# Editing a nanobody against a TonB family protein

The surface this nanobody covers is one face of a helix, together with a neighbouring strand and loop, where small hydrophobic side chains lie among charged ones. It belongs to an energy transducer TonB family protein from Cystobacterineae, possibly a single domain of it. All structures and binding outcomes here come from computation, not experiment.

Target: MWIPTLVLCVLSATAEVPVTPPVPLEAPPPVLPAHVPPPEIPATVLLRVTIDTAGEVSHVEVRQTAGVHFDRAAMAAAVKWRFQPARRGDVPIEVRVDVPVTFVPPVHGHHLETVEASGHGP

Starting nanobody: DVQLVESGGGVVQPGGSLRLSCVASGYTDTFIYMGWYRQAPGKEREKVAHIRRSGRTFYADSAKGRFTISRDESKNTVYLQMNSLRPEDTAAYYCRADDIFGNDDYWGQGTLVTVSS

In silico complex, binder last:
């Protein structure tokens, strides 16, 4: 049985073309209107963000609401975000990514006692 | 409660210039771009230009090289500088804004541009 000669110098390094994720260039945080109090417990808006080939946000879907005021603040921030676009090799590609936006309550003096109680917590 | 108000239209001779303005008010926080459309008598409305919050612009082929869109974010105002005007540019010009949800309900009432000898 004759085995064909694989003279195939054309086994070019068959490396998959790497996909690089988008990289934030500018992502100002959300700003709550002055009339909206900060939350009493952490409130998270889950946004699904479309980042186009220019690295700009072209569409946002609210996947998980935290209430109208937090949702609006998160979306108003997202319109200002800028990225290096995702790439396949050197070619920019459009991607959709999930971005949690968390609004936290004001910090109380709790941290001192918790840290000492754990000895060397995380 | 969004309003878009255009101004700056008028009558001009061929080769002349006009600057259109569009002032936005209300809930504009989610706008991703603002721009201009036009509609000549008997024709469908067509896009002319838009500008994104980043400053990145788009121009229709009929506008490239003659029109410049710009934005003053502090005034929520978008401008269309129209140079080298031709009779074919005669139209009602409408301001439009798009929000980040792809909603396209935000239109001004239009400003008339007439280019004639």
């Amino acid at each position: 049985m004759w085995i064909p000669t694989l003279v195939l110098c054309v086994l070019s390094a068959t490396a998959e073309v790497p996909v690089t994720p988008p990289v934030p260039l500018e992502a100002p945080p959300p700003v709550l209107p002055a009339h909206v109090p900060p939350p009493e417990i952490p409130a998270t808006v889950l946004l699904r963000v479309t980042i186009d080939t220019a690295g700009e946000v072209s569409h946002v879907e609210v996947r998980q609401t935290a209430g109208v005021h937090f949702d609006r603040a998160a979306m108003a921030a997202a319109v200002k975000w800028r990225f290096q676009p995702a790439r396949r090799g050197d070619v920019p590609i459009e991607v959709r990514v999930d971005v949690p936006v968390t609004f936290v309550p004001p910090v109380h003096g709790h941290h001192l006692e918790t840290v000492e109680a754990s000895g060397h917590g995380p | 409660d969004v309003q878009l108000v255009e101004s700056g239209g008028g009558v001009v001779q061929p080769g002349g210039s006009l600057r259109l303005s569009c002032v936005a008010s209300g809930y504009t926080d989610t706008f991703i771009y603002m721009g201009w459309y036009r509609q000549a008598p008997g024709k469908e409305r067509e896009k002319v230009a838009h500008i994104r919050r980043s400053g990145r612009t788009f121009y229709a082929d009929s506008a490239k090289g003659r029109f410049t869109i710009s934005r003053d974010e502090s005034k929520n105002t978008v401008y269309l500088q129209m140079n080298s005007l031709r009779p074919e540019d005669t139209a009602a010009y409408y301001c439009r804004a798009d929000d980040i949800f792809g909603n396209d309900d935000y239109w001004g009432q239009g400003t008339l541009v007439t280019v004639s000898s």

Numbering runs sequentially along each chain, without an antibody scheme. At the start, the binder's CDR1 lies along the target helix, CDR2 faces the loop around target Glu56, and CDR3 reaches between helix and strand. Each trial modifies the working design, the best so far, and its edits carry forward only if they improve on it.

## Trial 1: S54E and I100S

Binding under S54E and I100S is predicted to be impaired. Binder Ser54 hydrogen-bonds to target Glu56, while binder Ile100 rests on target Val57, His59, Val60 and Val79. The variant has no reliable pose, so causes are inferred: glutamate may repel Glu56, and serine may leave the hydrophobic patch underfilled.

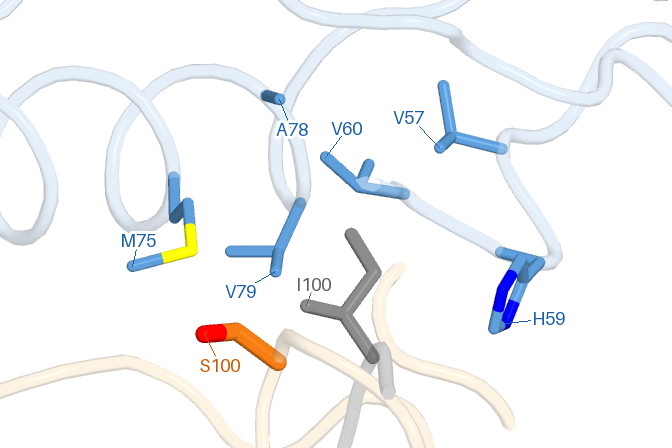
I100S overlaid on the earlier pose, with the old side chain gray, the new one orange, and target residues including Val57, His59, Val60 and Val79 blue. Throughout, dashed lines are the polar contacts of just the one model drawn; only those that persist from model to model count as bonds in the text.

## Trial 2: D29V and R56Y

D29V with R56Y yields a binder expected to grip less firmly than the working design. Binder Asp29 sits against target Ala76, and binder Arg56 forms salt bridges with target Asp52 and Glu56. The variant cannot be placed confidently, but tyrosine lacks the charge those bridges need.

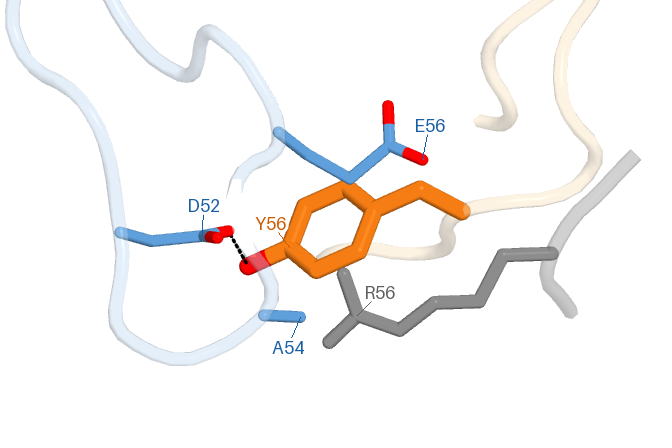
R56Y beside target Asp52, Ala54 and Glu56.

## Trial 3: D29N, F31W and S54T

The binder with D29N, F31W and S54T is a weaker predicted hit, with an uncertain pose. In CDR1, Asp29 loses its charge and Phe31, which only grazes target Val79, grows. In CDR2, threonine keeps the hydroxyl that meets target Glu56 but adds a methyl. The contacts identify no culprit.

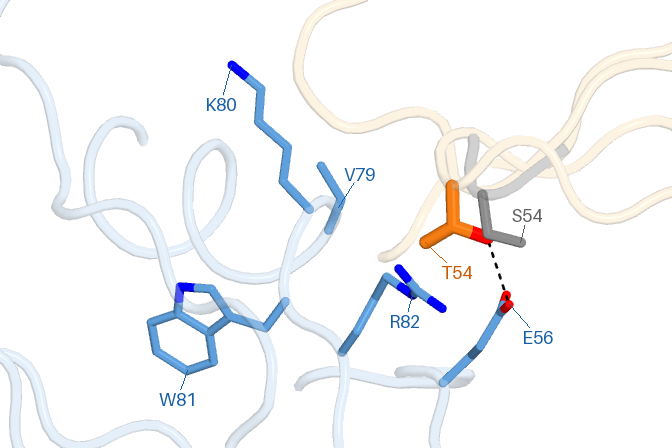
S54T with target Glu56, Val79, Lys80, Trp81 and Arg82.

## Trial 4: D29V, R52Y and I100S

Under D29V, R52Y and I100S, modelled binding is impaired and no dependable pose emerges. Binder Arg52 pairs with target Asp52 and Glu56 and hydrogen-bonds to the Val57 backbone. Tyrosine probably cannot replace that network, although the other two edits have also appeared in weaker variants.

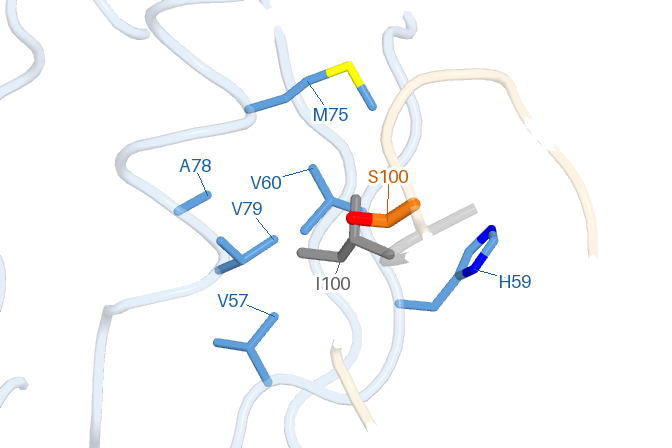
I100S near target Val57, His59, Val60 and Val79, laid onto the earlier pose.

## Trial 5: Y27E and D29Y

Y27E and D29Y give a binder predicted to hold the target less firmly. In CDR1, Tyr27 lies on target Arg72 and Asp29 on target Ala76, so the edits effectively swap a ring and an acid along the helix. Without a trustworthy pose, their effects cannot be separated.

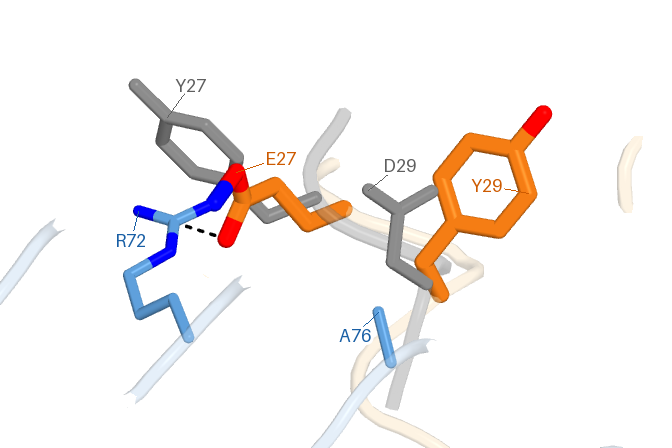
D29Y and Y27E beside target Arg72 and Ala76.

## Trial 6: D29S and G102M

With D29S and G102M, the binder is a weaker computed hit, and its placement is unresolved. Serine removes the charge beside target Ala76, while methionine adds bulk where CDR3 Gly102 just brushes target His59. Lost charge or reduced loop flexibility could be responsible.

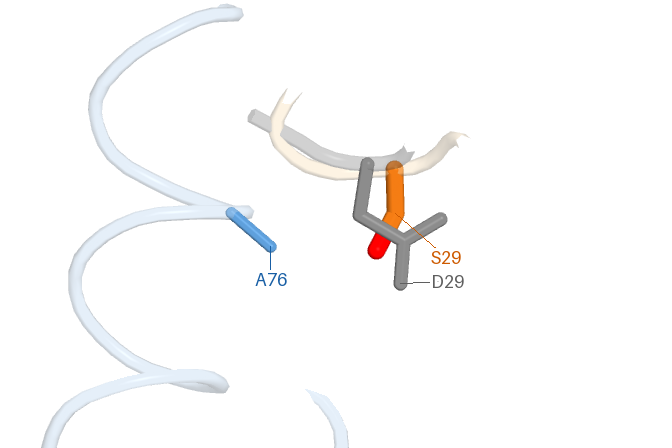
D29S next to target Ala76.

## Trial 7: F101Y and G102N

Predicted binding under F101Y and G102N is roughly preserved. Binder Tyr101 lies on target Met75 as phenylalanine does, and Asn102 makes no lasting contact, giving up only a faint touch on target His59. The shared aromatic ring plausibly explains the tie. Neither edit is kept.

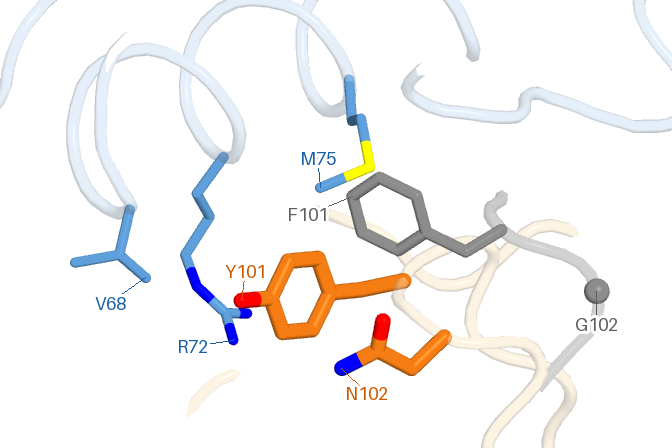
F101Y and G102N near target Val68, Arg72 and Met75, with the old binder laid onto the new pose.

## Trial 8: D29R and I100W

D29R with I100W yields a binder modelled to grip less firmly, with no settled pose. Arginine at binder position 29 brings positive charge to a helix already bearing target Arg72. Tryptophan may also be too large for Ile100's place between target Val60 and Val79.

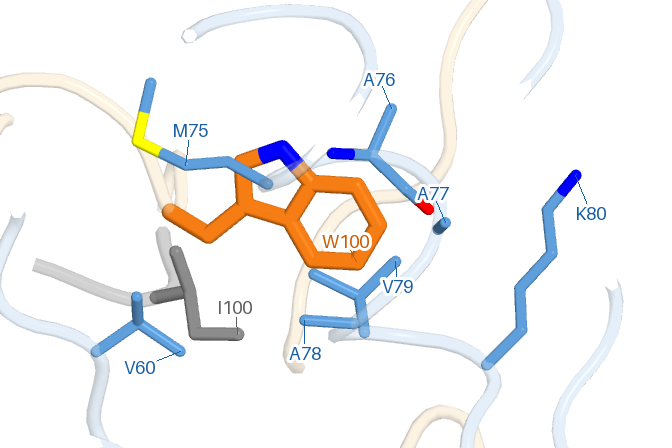
I100W overlaid on the earlier pose, near target Val60, Met75, Ala76 and Val79.

## Trial 9: Y27S and R56N

The binder carrying Y27S and R56N is a weaker predicted hit. Serine removes the ring lying on target Arg72, and asparagine removes the charge pairing with target Asp52 and Glu56. The pose is uncertain, but both shorter side chains plausibly give up contact.

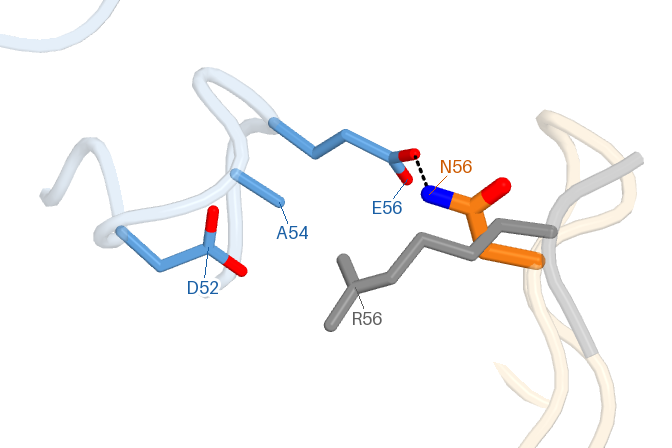
R56N beside target Asp52, Ala54 and Glu56.

## Trial 10: I32D and F101Y

Binding under I32D and F101Y is expected to be impaired, and the variant cannot be positioned reliably. Tyr101 sits comfortably on target Met75 in trial 7, so suspicion falls on binder Asp32, which puts a charge where isoleucine meets hydrophobic target Val79.

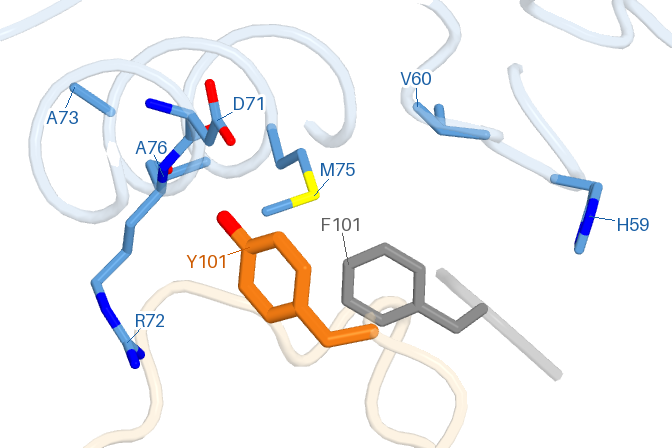
F101Y laid onto the earlier pose, near target His59, Val60, Arg72 and Met75.

## Trial 11: Y27E and I100V

Y27E with I100V yields a binder predicted to grip more firmly, and both edits enter the working design. Binder Glu27 keeps tyrosine's contact with target Arg72 and adds a salt bridge. Binder Val100 leaves target Val57 but retains His59, Val60 and Val79, along with its backbone hydrogen bond to His59, and gains a backbone-to-backbone bond with Val60.

Charge pairing and a closer fit to the strand may both contribute. Y27E also appears in the weaker trial 5, so its company evidently matters.

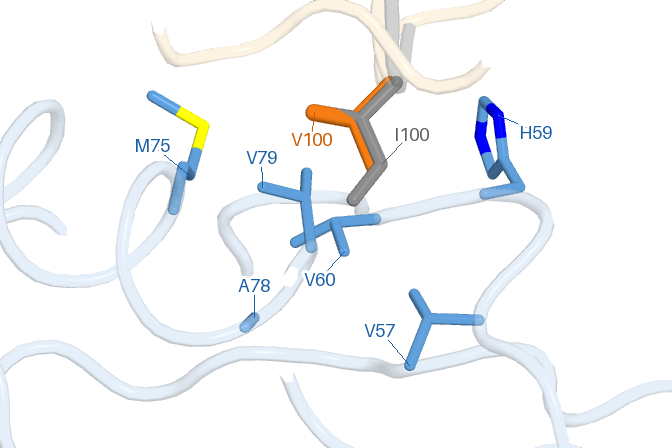
I100V among target Val57, His59, Val60, Met75, Ala78 and Val79.

## Trial 12: E27Y and I32L

With E27Y and I32L, the binder is a weaker modelled hit. Binder Tyr27 still lies on target Arg72 but cannot form the salt bridge. Binder position 32 shifts from target Ser58 to Val79, and binder Val100 loses its packing against target His59. The missing bridge is a plausible, though unisolated, cause.

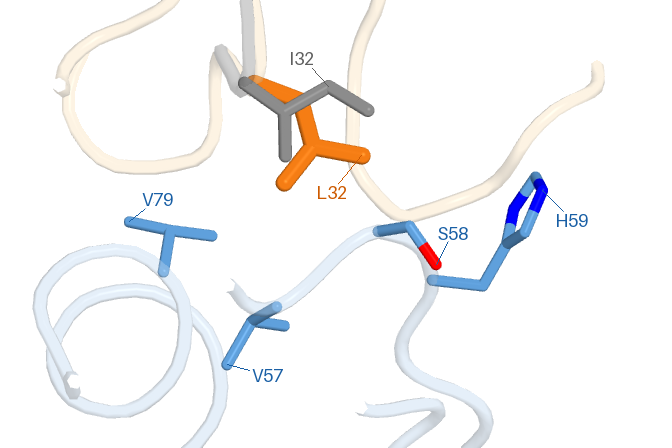
I32L with target Val57, Ser58, His59 and Val79.

## Trial 13: R53I, R56H and F101Y

Under R53I, R56H and F101Y, predicted binding is severely impaired, leaving no credible pose. Binder Arg53 rests on target Val79, and binder Arg56 bridges to target Asp52 and Glu56. Since Tyr101 is tolerated in trial 7, the CDR2 edits are likelier causes, particularly a short, mostly neutral histidine facing those acids.

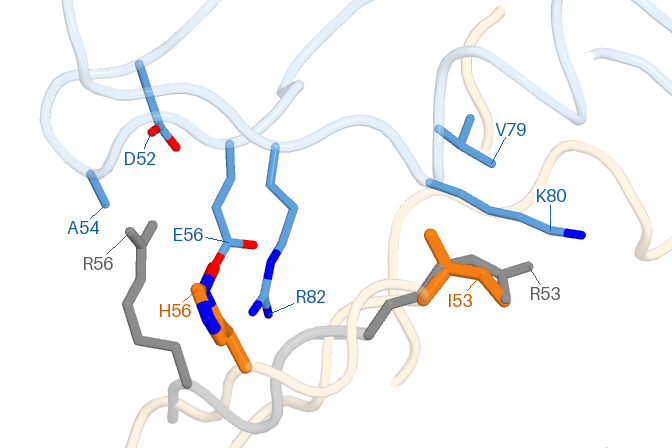
R56H and R53I near target Asp52, Glu56, Val79, Lys80 and Arg82.

## Trial 14: I32S and R52K

I32S and R52K give a binder expected to grip far less firmly, in no well-defined pose. Serine shrinks the binder side chain resting on target Ser58. Lysine keeps binder Arg52's charge but lacks its branched guanidinium, which may be needed to reach target Asp52, Glu56 and the Val57 backbone together.

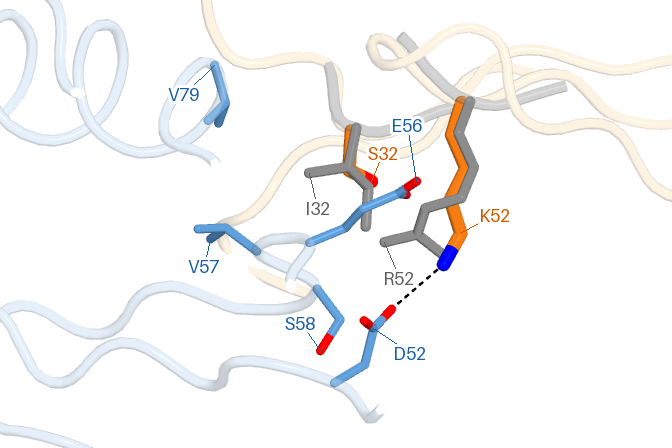
R52K and I32S beside target Asp52, Glu56, Val57, Ser58 and Val79.

## Trial 15: T30D, S54V and R56F

The binder with T30D, S54V and R56F is a much weaker predicted hit. Aspartate replaces binder Thr30 against target Met75 and Ala76, while both CDR2 edits remove polar partners of target Glu56. The pose is unreliable, but charge facing a hydrophobic surface and hydrophobic groups facing an acid could each be costly.

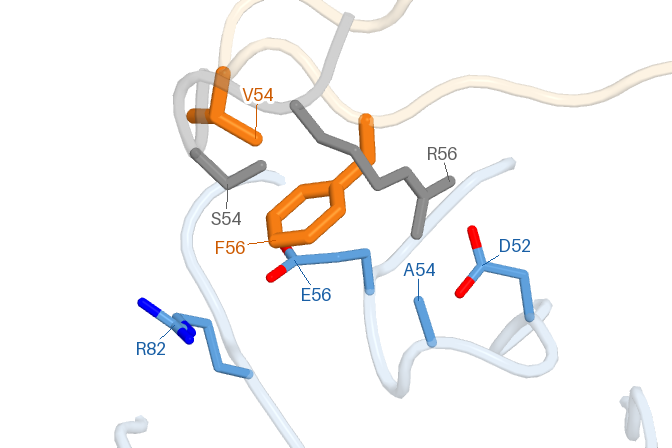
R56F and S54V near target Asp52, Ala54, Glu56 and Arg82.

## Trial 16: S54G, D98R and F101Y

Modelled binding under S54G, D98R and F101Y is improved, and all three carry forward. Binder Gly54 gives up the hydrogen bond to target Glu56 and only skims Arg82. Binder Arg98 grazes target His59, where aspartate had no stable contact. Binder Tyr101 now covers target Arg72 as well as Met75.

Elsewhere, binder Thr30 gains packing and a hydrogen bond with target Arg72, and binder Glu27 adds a backbone hydrogen bond to it, although binder Val100 loses packing on target His59. Closer engagement of Arg72 may explain the gain, but no single edit earns the credit.

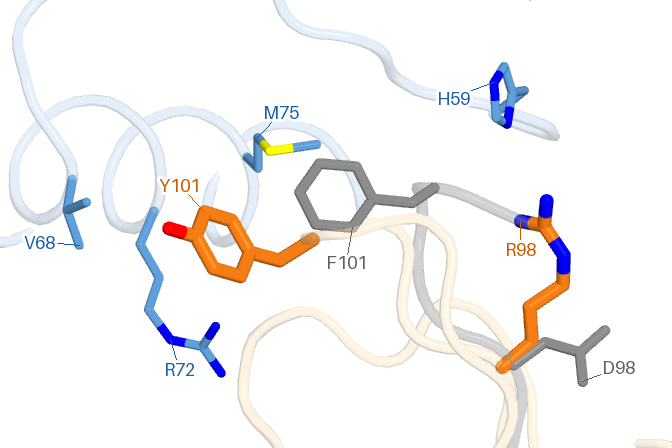
F101Y and D98R near target His59, Val68, Arg72 and Met75, with the old binder laid onto the new pose.

## Trial 17: D29K, G54N and Y101R

D29K, G54N and Y101R yield a binder computed to grip far less firmly, with no convincing pose. In the working design, binder Asp29 now forms a salt bridge with target Arg72, and binder Tyr101 lies against the same residue. Making both positive probably introduces repulsion. The effect of asparagine at binder position 54, near target Arg82, is unclear.

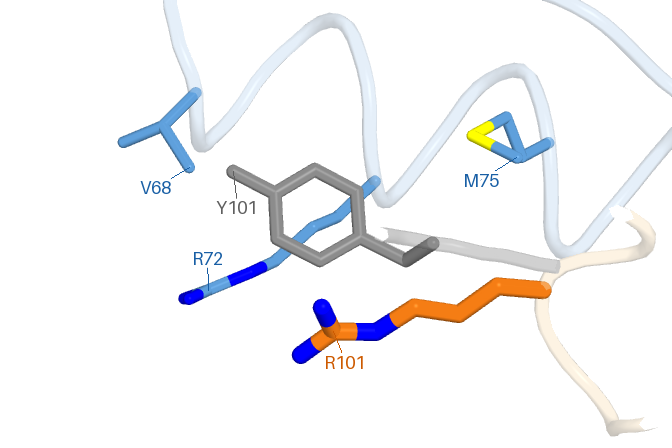
Y101R beside target Val68, Arg72 and Met75.

## Trial 18: I32L and R53H

With I32L and R53H, the binder is a stronger predicted hit and becomes the working design. Both positions keep their partners: binder Leu32 touches target Val57, Ser58 and Val79, and binder His53 touches target Val79 and Lys80. Histidine may ease repulsion from that lysine.

Binder Arg52 gains packing on target Glu56 but loses its bridge to Asp52. Binder Arg56 gains a bridge to target Glu26 while approaching the like-charged Arg82. Binder Glu27 loses its backbone bond to target Arg72, and binder Tyr101 leaves target Met75. These mixed changes do not clearly explain the improvement.

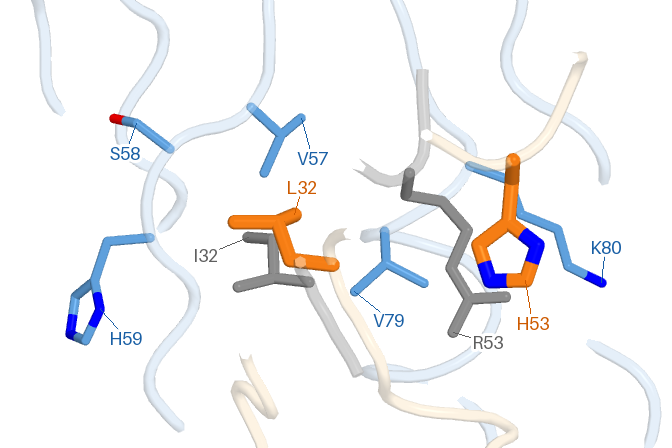
I32L and R53H with target Val57, Ser58, His59, Val79 and Lys80.

## Trial 19: D29Q and V100W

Binding under D29Q and V100W is predicted to be severely impaired, and the pose is uncertain. Glutamine cannot keep binder Asp29's salt bridge to target Arg72. Tryptophan probably crowds the space that binder Val100 fills among target Val60, Met75 and Val79, echoing trial 8.

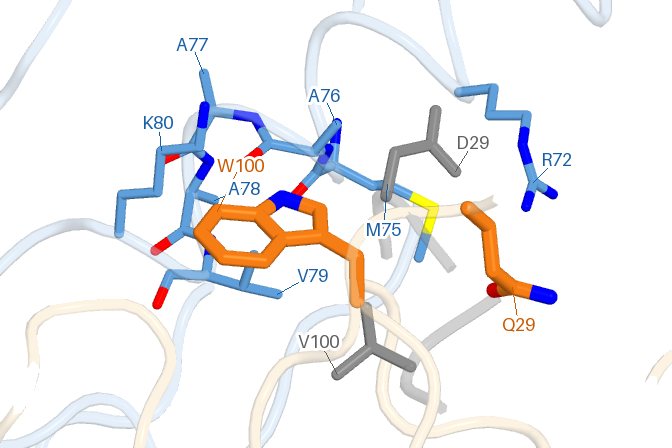
V100W and D29Q laid onto the earlier pose, near target Arg72, Met75, Ala76 and Val79.

## The final design

The best design comes from trial 18 and carries Y27E, I32L, R53H, S54G, D98R, I100V and F101Y. Its predicted binding is far better than the starting nanobody's, and its interface is modelled with confidence.

Final nanobody: DVQLVESGGGVVQPGGSLRLSCVASGETDTFLYMGWYRQAPGKEREKVAHIRHGGRTFYADSAKGRFTISRDESKNTVYLQMNSLRPEDTAAYYCRARDVYGNDDYWGQGTLVTVSS

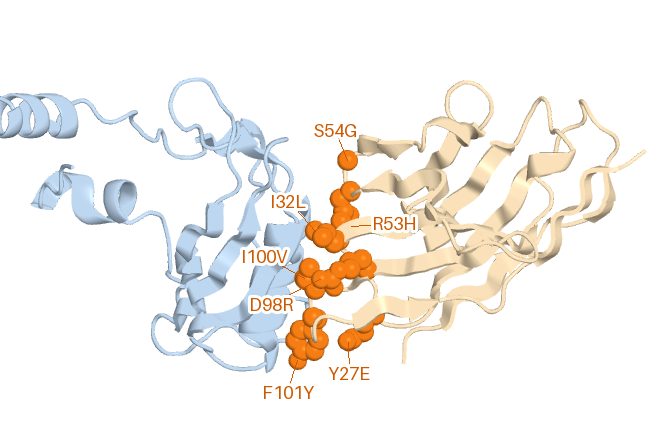
The final complex, with the target pale blue, the binder pale orange, and side chains that differ from the start as orange spheres.

## What this target wants

The predictions favor surrounding target Arg72 with acids at binder positions 27 and 29, a hydrogen-bonding threonine at 30 and a tyrosine at 101. Every variant replacing Asp29 fares worse, though always alongside other edits.

For the patch around target Val57, Val60, Met75 and Val79, they favor moderately sized aliphatic side chains: valine at binder position 100, and leucine or isoleucine at 32. Histidine at binder position 53 fits beside target Val79 and Lys80.

Facing target Glu56, they favor arginines at binder positions 52 and 56, the latter also reaching target Glu26. Glycine at binder position 54 and arginine at 98 belong to the best design but make little direct contact.

The modelled results argue against positive charge opposite target Arg72, serine or tryptophan at binder position 100, small polar residues at 32, and replacing binder Arg52 or Arg56. Because every trial combines edits, these preferences remain inferences.